# Substitutions in a nanobody against an archaeal tautomerase

The target was a tautomerase enzyme from *Candidatus* Prometheoarchaeum syntrophicum.

Target sequence: MTIIETGIIFKEKSLCKVYFKSSKEILGEDERSFLTKTIGVLAKSDFGDKIHKFSMGANKILIKLKDLIVIDEDTKEKSHSPLIIYCIAGKKTDQNQVNKCMDETITQFLAQFSIIDFASKEPNKFSAFNEQLKKNFHEIASRPEDRFKSILF

Starting nanobody, numbered sequentially along the chain: QVQLQESGGGLEQPGGSLRLSCATSGVISGLIAKGWYRQAPGKQRELVATFLKYEGAFYADFVEGRFTISRDNAKNTVYLQMNGLRPEDTAVYYCHALRLDRRTGDINQYWGQGTQVTVSS

Predicted structure:
Amino acid sequence: MTIIETGIIFKEKSLCKVYFKSSKEILGEDERSFLTKTIGVLAKSDFGDKIHKFSMGANKILIKLKDLIVIDEDTKEKSHSPLIIYCIAGKKTDQNQVNKCMDETITQFLAQFSIIDFASKEPNKFSAFNEQLKKNFHEIASRPEDRFKSILF
Amino acid sequence: QVQLQESGGGLEQPGGSLRLSCATSGVISGLIAKGWYRQAPGKQRELVATFLKYEGAFYADFVEGRFTISRDNAKNTVYLQMNGLRPEDTAVYYCHALRLDRRTGDINQYWGQGTQVTVSS
């Protein structure tokens, strides 16, 4: 299974992300903007804890929403604003393994950060979590071919 | 399930204009994006312009203000007005839609048959 990129988004703002391949050329700036806005539409479609599958070029994008309740301080209105994790993967993607990693990652993220943190304008507020994000997806980013090498020893 | 029908392609001179149309029929509930991609010979298909539900119009950088996407909701039709055409705009233009299946959560893509736009060199 090939993992290309994973990241966490809130209200169309990228909070953190990790590249597993030098493949920024696969998604240009226009495609990344389109992905971010498409995720925004999903956030407004009132879906629960489901995985959405989306194809972009030769890649599959898996998106998971964790619904959060936000109270607007000025209007006192309650709204739903999901925390979003996505994974860009190759053609042969094991959805169950990706979903497990996404669930674990969101749980760990919400243990460290709250909604107040998501509004932070500090540019590196979440950058330390990039290493945890990389670690969580590292195991499923490994190719099965490595098992054949260990068998030969 | 979602059916897309393009029209309006053709041959034009540099600096000229064309207007593409894409009528949508079949299942229209759950559509979250409608717009246009293009594919030149030997190149990958690339986004041109699209309407996103709740977000409005989105344009690729190469459009540089020359193309305008618009819609007629009564006719379930999206249009691409292409002005200032250049030879590098020569491509097959495909109508494209995204539909969210609320039962499964899947986002499905739908494509038209394509319409040829040729800008003479």
């Amino acid at each position: 299974m090939t993992i290309i990129e994973t990241g966490i988004i809130f209200k169309e703002k990228s909070l953190c992300k990790v590249y597993f391949k030098s493949s920024k050329e696969i998604l240009g700036e226009d495609e990344r903007s389109f992905l971010t806005k498409t995720i925004g539409v999903l956030a407004k479609s009132d879906f629960g804890d489901k995985i959405h599958k989306f194809s972009m070029g030769a890649n599959k994008i898996l998106i998971k929403l964790k619904d959060l309740i936000v109270i607007d301080e000025d209007t006192k209105e309650k709204s739903h604003s999901p925390l979003i994790i996505y994974c860009i993967a190759g053609k042969k993607t094991d959805q169950n393994q990706v979903n497990k990693c996404m669930d674990e990652t969101i749980t760990q993220f919400l243990a460290q950060f709250s909604i107040i943190d998501f509004a932070s304008k500090e540019p590196n507020k979440f950058s330390a979590f990039n290493e945890q994000l990389k670690k969580n997806f590292h195991e499923i980013a490994s190719r099965p071919e490595d098992r054949f090498k260990s068998i030969l020893f | 399930q979602v059916q897309l029908q393009e029209s309006g392609g053709g041959l034009e001179q540099p600096g000229g204009s064309l207007r593409l149309s894409c009528a949508t029929s079949g299942v229209i509930s759950g559509l979250i994006a409608k717009g246009w991609y293009r594919q030149a010979p030997g190149k990958q298909r690339e986004l041109v312009a699209t309407f996103l539900k709740y977000e409005g119009a989105f344009y690729a950088d190469f459009v540089e203000g020359r193309f305008t996407i618009s819609r007629d909701n009564a006719k379930n039709t999206v249009y691409l007005q292409m002005n200032g055409l250049r030879p590098e705009d020569t491509a097959v233009y495909y109508c494209h839609a995204l539909r969210l299946d609320r039962r499964t959560g899947d986002i499905n893509q739908y494509w038209g048959q394509g319409t040829q736009v040729t800008v003479s060199s």

All structures and effects of sequence changes were inferred from computer predictions, not measured.

## CDR2 and the target helix

When L31->I + L52->F was made in the nanobody, predicted binding went up sharply. CDR1 position 31 had no steady contact with either residue. In CDR2, L52 had rested against target F34, K37 and V41, and the larger ring of F52 also reached T38. Nanobody E55 gained contacts along the same helix, while F58 lost some. Fuller coverage by the ring was the likelier cause, though it was not tested alone. This became the best design so far.

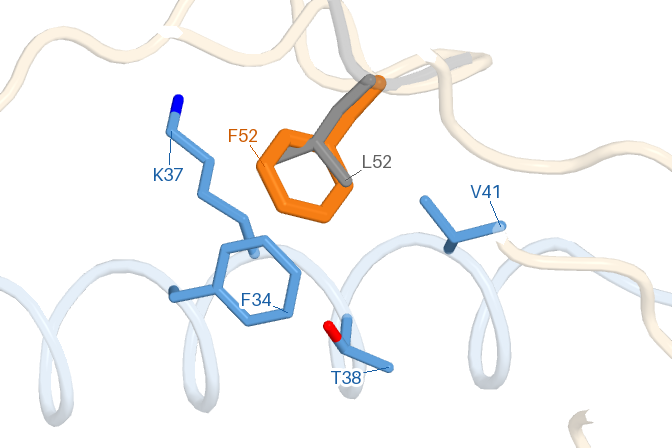
L52->F beside target F34, K37, T38 and V41, with the old side chain gray, the new one orange and target residues blue. Each close-up shows one of several predicted models, with close polar atoms joined by dashes; the text goes by what most predictions agree on, which may be fewer bonds.

E55->V + I107->L was likely detrimental to binding, relative to the best design so far. In CDR2, valine gave up the salt bridge to target K44 and a backbone hydrogen bond with K37. In CDR3, leucine preserved isoleucine's contacts with target L42, K53 and F54, so the missing acid seemed the more probable cost.

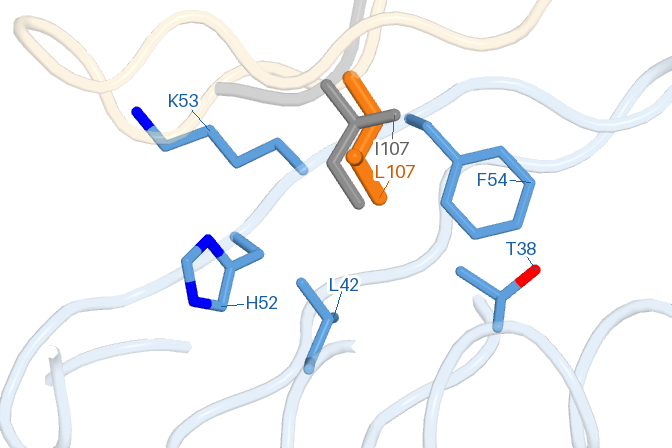
I107->L with target T38, L42, H52, K53 and F54.

Consider Y54->N + D106->E, which greatly worsened predicted binding. The CDR2 tyrosine had lain against target K44, which the shorter asparagine hardly reached. CDR3 kept its salt bridge to target K53 with either acid. Losing the aromatic surface may therefore have mattered more.

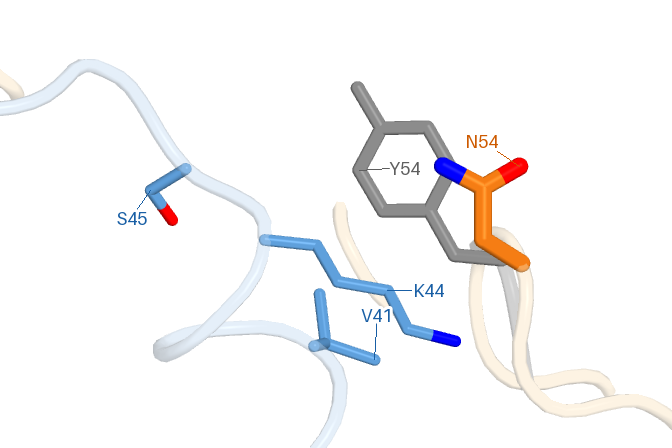
Y54->N with target V41, K44 and S45.

## CDR3 and the target strand

Bearing G105->V + I107->M, the nanobody was expected to bind far less strongly. G105 and I107 had formed backbone hydrogen bonds with target H52 and K53, and the variant could not be placed reliably. Glycine allows backbone shapes that branched valine resists, which might explain this, although methionine could also have fitted poorly.

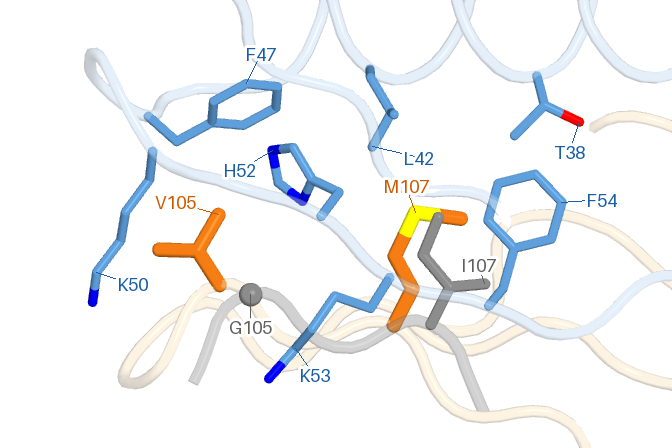
G105->V + I107->M with target L42, F47, K50, H52, K53 and F54.

With F58->P + G105->D, modelled binding fell steeply. D105 kept the bond to target H52 and added a salt bridge to K50. In CDR2, however, proline abandoned the contacts F58 had made with target D30 and S33, and nanobody L47 and E55 also lost helix contacts. A new charge pair evidently did not guarantee a better interface.

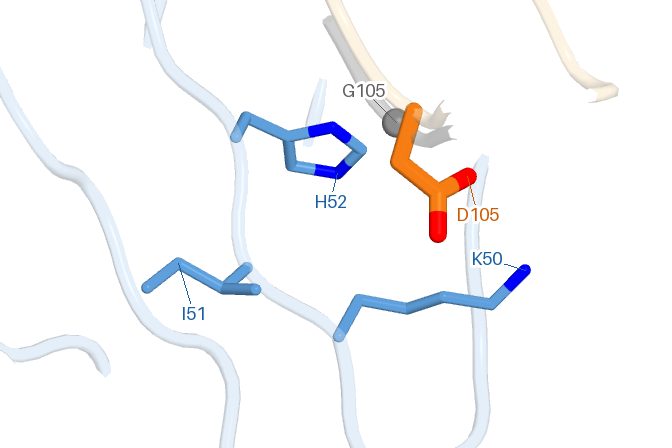
G105->D with target K50, I51 and H52.

## Along the helix face

The CDR2 pair K53->L + F58->H was likely unfavorable for binding. Nanobody position 53 only grazed target V41, before and after. Histidine still touched target S33 and replaced packing on D30 with a hydrogen bond, while framework D61 lost its own bond to D30. Position 58 may prefer a nonpolar side chain.

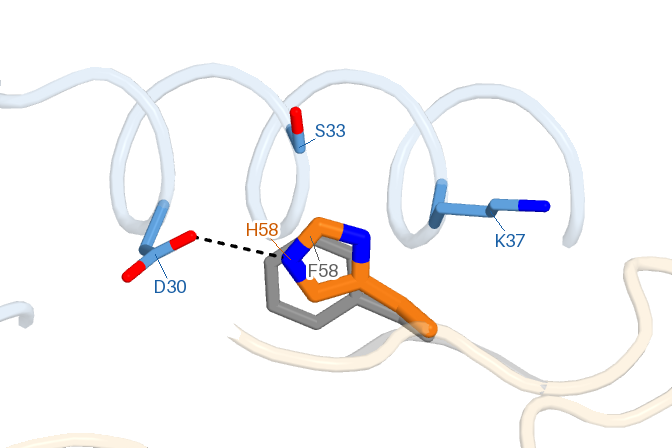
F58->H with target D30, S33 and K37.

E55->D + L98->D came next, and greatly weakened predicted binding. The shorter acid at 55 paired with target K37 instead of K44 and no longer lay against G40 and V41. In CDR3, L98 had covered target F34, whereas aspartate scarcely met it. Both reach and hydrophobic cover were lost, and either could have been responsible.

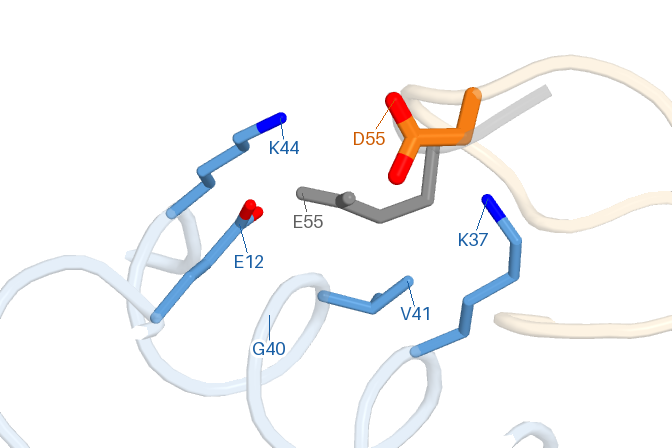
E55->D with target E12, K37, G40, V41 and K44.

Carrying L98->I + G105->L, the nanobody was predicted to bind much more weakly. No dependable arrangement emerged to show what became of the contacts with target F34 and H52. Isoleucine preserved hydrophobicity at 98, so suspicion fell on the bulk added at 105, without proof.

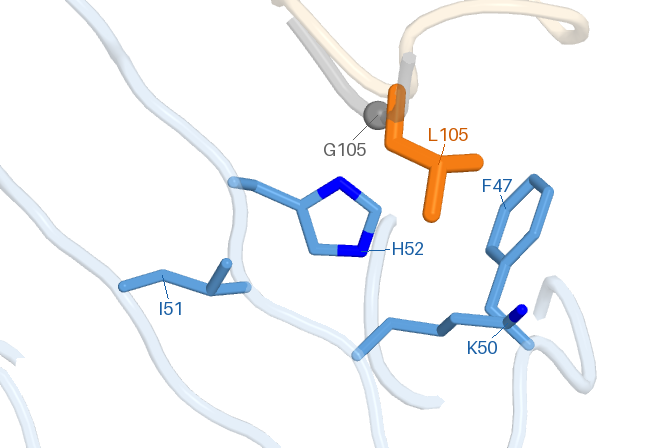
G105->L with target F47, K50, I51 and H52.

When F52->S + Y54->K was introduced, computed binding dropped sharply. Both CDR2 rings were gone, and the model could not settle on a complex. Serine was presumably too small to cover the target helix from F34 to V41, and lysine would have brought positive charge near target K44.

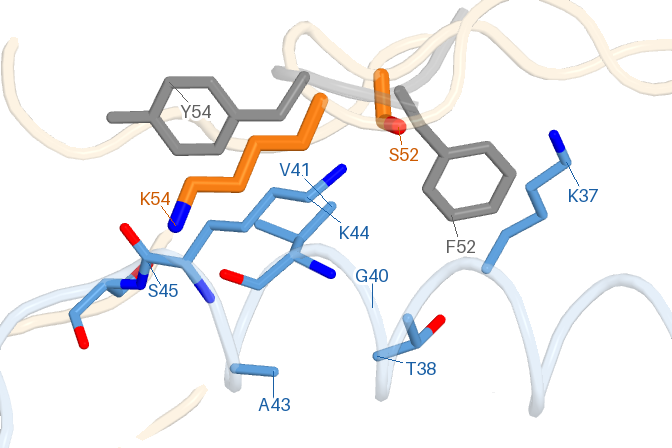
F52->S + Y54->K laid onto the earlier design's pose, with target K37, T38, V41 and K44.

Y54->G + F58->D was likely very damaging to binding. The variant had no trustworthy position on the target. Glycine removed the ring that had met target K44, while aspartate would have put an acid beside target D30, plausibly repelling it.

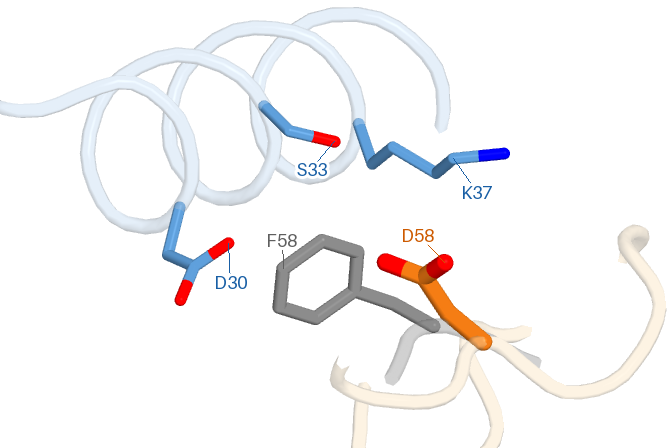
F58->D with target D30, S33 and K37.

Consider Y54->G + T104->S, which worsened predicted binding. CDR3 position 104 only brushed target K50 and I51 in either form. G54 made a backbone hydrogen bond with target K44, apparently a poor exchange for tyrosine's packing. Because this complex held together, F58->D probably contributed to the previous variant's larger loss.

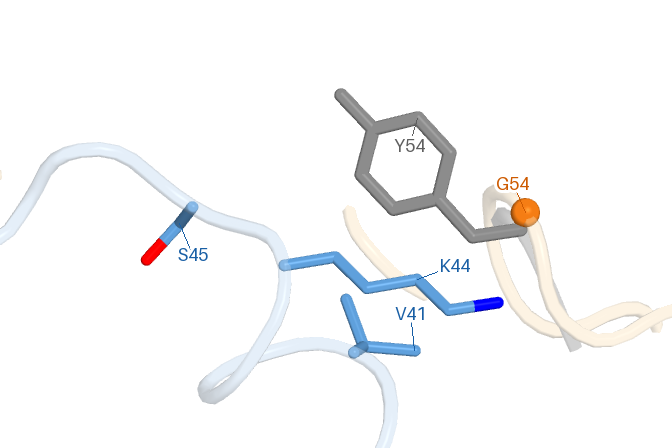
Y54->G with target V41, K44 and S45.

Bearing F52->L + I107->F, the nanobody was expected to bind far less well, and its placement was uncertain. Leucine restored the starting residue, which had not reached target T38. The starting design had a defined interface with that leucine, so a ring at 107 may also have crowded target L42 and F54.

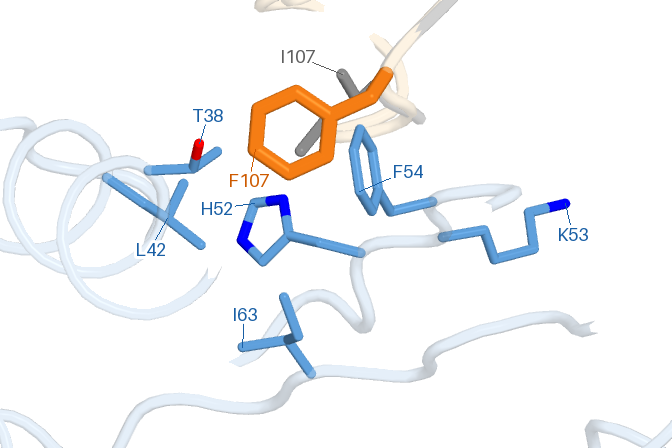
I107->F with target T38, L42, H52, K53, F54 and I63.

## The edges of the interface

With F58->M + Q109->H, predicted binding went up. Flexible, nonpolar methionine kept the contacts with target D30 and S33 and also reached F34. In CDR3, histidine preserved glutamine's hydrogen bond to the backbone of target S55. Nanobody E55 gained packing on K37, while framework L47 left F34 and D61 lost its bond to D30. A closer fit at 58 was a plausible explanation, but neither substitution was isolated. Both were carried forward in the best design so far.

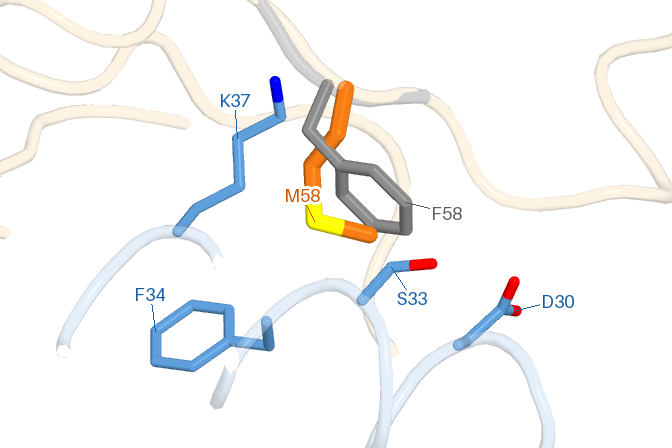
F58->M with target D30, S33, F34 and K37.

G105->M + H109->Y was likely to impair binding severely, relative to that new design. Methionine touched target F47, K50 and H52 but lost glycine's backbone bond to H52. Tyrosine kept the bond to target S55 and added contact with F34. The extra packing apparently could not compensate for disturbing CDR3 beside the strand.

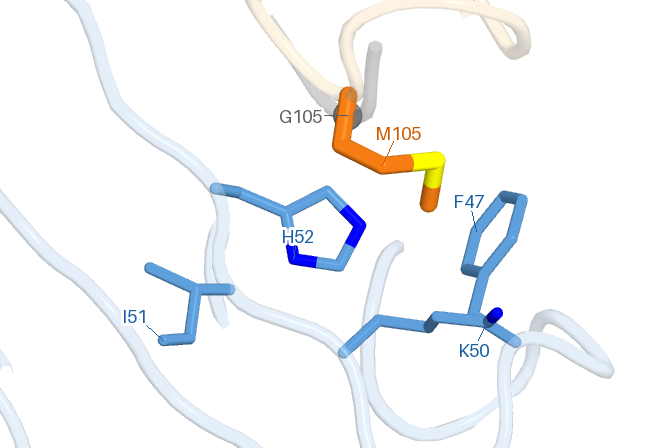
G105->M with target F47, K50, I51 and H52.

## CDR2 and the loop beyond the helix

The pair F52->M + R102->Y greatly reduced predicted binding and gave no reliable complex. R102, in CDR3, had only skimmed target D46, F47 and K50, whereas F52 had been central on the helix. Methionine perhaps could not replace its flat ring, although the arginine's charge may also have counted.

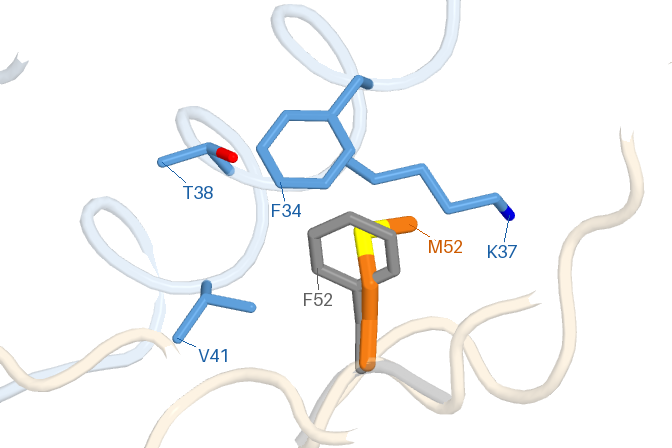
F52->M laid onto the earlier design's pose, with target F34, K37, T38 and V41.

Bearing T50->D + Y54->R, the nanobody was modelled as binding far less strongly. In CDR2, aspartate lost threonine's contact with target F34. Arginine left target V41 and K44 for a salt bridge with D46, and nanobody F52 came away from F34 and T38. The new charges seemed to draw CDR2 off its hydrophobic footing.

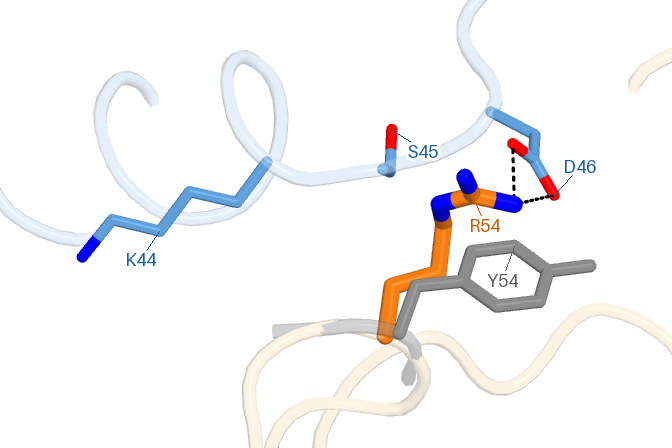
Y54->R with target K44, S45 and D46, the old binder laid onto the new pose.

When Y54->K + R102->F was made, expected binding went down steeply, and the model found no convincing placement. Lysine again replaced a ring lying on target K44 with a like charge. Every variant lacking Y54 had fared worse, though each also carried a second substitution.

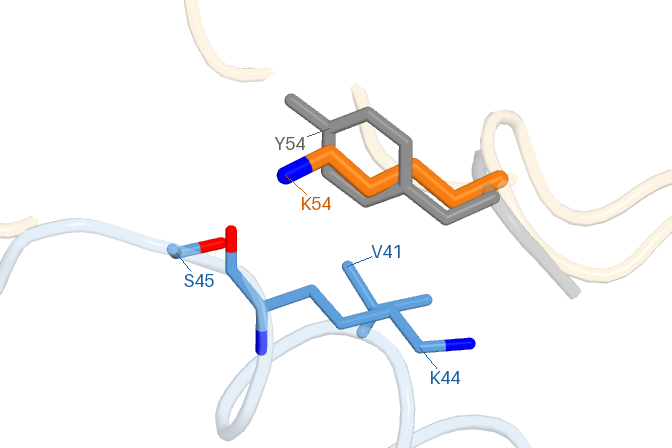
Y54->K laid onto the earlier design's pose, with target V41, K44 and S45.

E55->K + H109->S was likely detrimental to binding. The nanobody adopted a different pose, in which K55 formed a salt bridge with target E31 and hydrogen bonds to the backbone of E25 and I26. S109 no longer bonded to target S55. Reversing the charge that had paired with target K44 may have driven the shift.

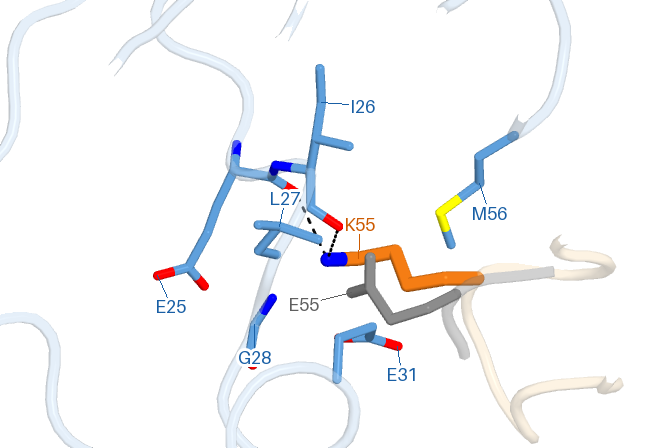
E55->K with target E25, I26, E31 and M56, the old binder laid onto the new pose.

## The whole interface

The best design overall carried L31->I + L52->F + F58->M + Q109->H. It had a confidently modelled interface and was predicted to bind far better than the starting nanobody.

Final sequence: QVQLQESGGGLEQPGGSLRLSCATSGVISGIIAKGWYRQAPGKQRELVATFFKYEGAMYADFVEGRFTISRDNAKNTVYLQMNGLRPEDTAVYYCHALRLDRRTGDINHYWGQGTQVTVSS

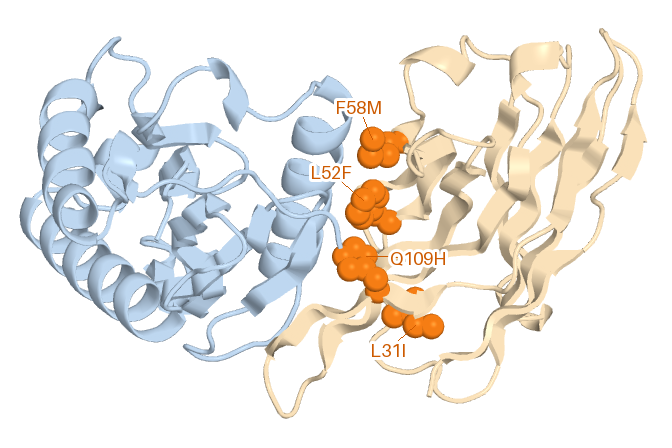
The final complex, with the target pale blue, the nanobody pale orange and side chains that differ from the start as orange spheres.

Although substitutions were tested only in pairs, the predictions favored nonpolar cover over the target helix. That meant an aromatic F52 across target F34, K37, T38 and V41, a flexible M58 near D30, S33 and F34, and T50 and L98 against F34. At target K44, they favored Y54 for packing and E55 for a salt bridge, with glutamate's full length.

Along the target strand, they favored glycine at nanobody 105 beside H52, an acid at 106 for K53, isoleucine at 107 against L42 and F54, and a hydrogen bond donor at 109 for the S55 backbone. They argued against any side chain tried at 105, smaller or nonaromatic residues at 52 and 54, positive charge near target K44, and acids facing target F34 or D30.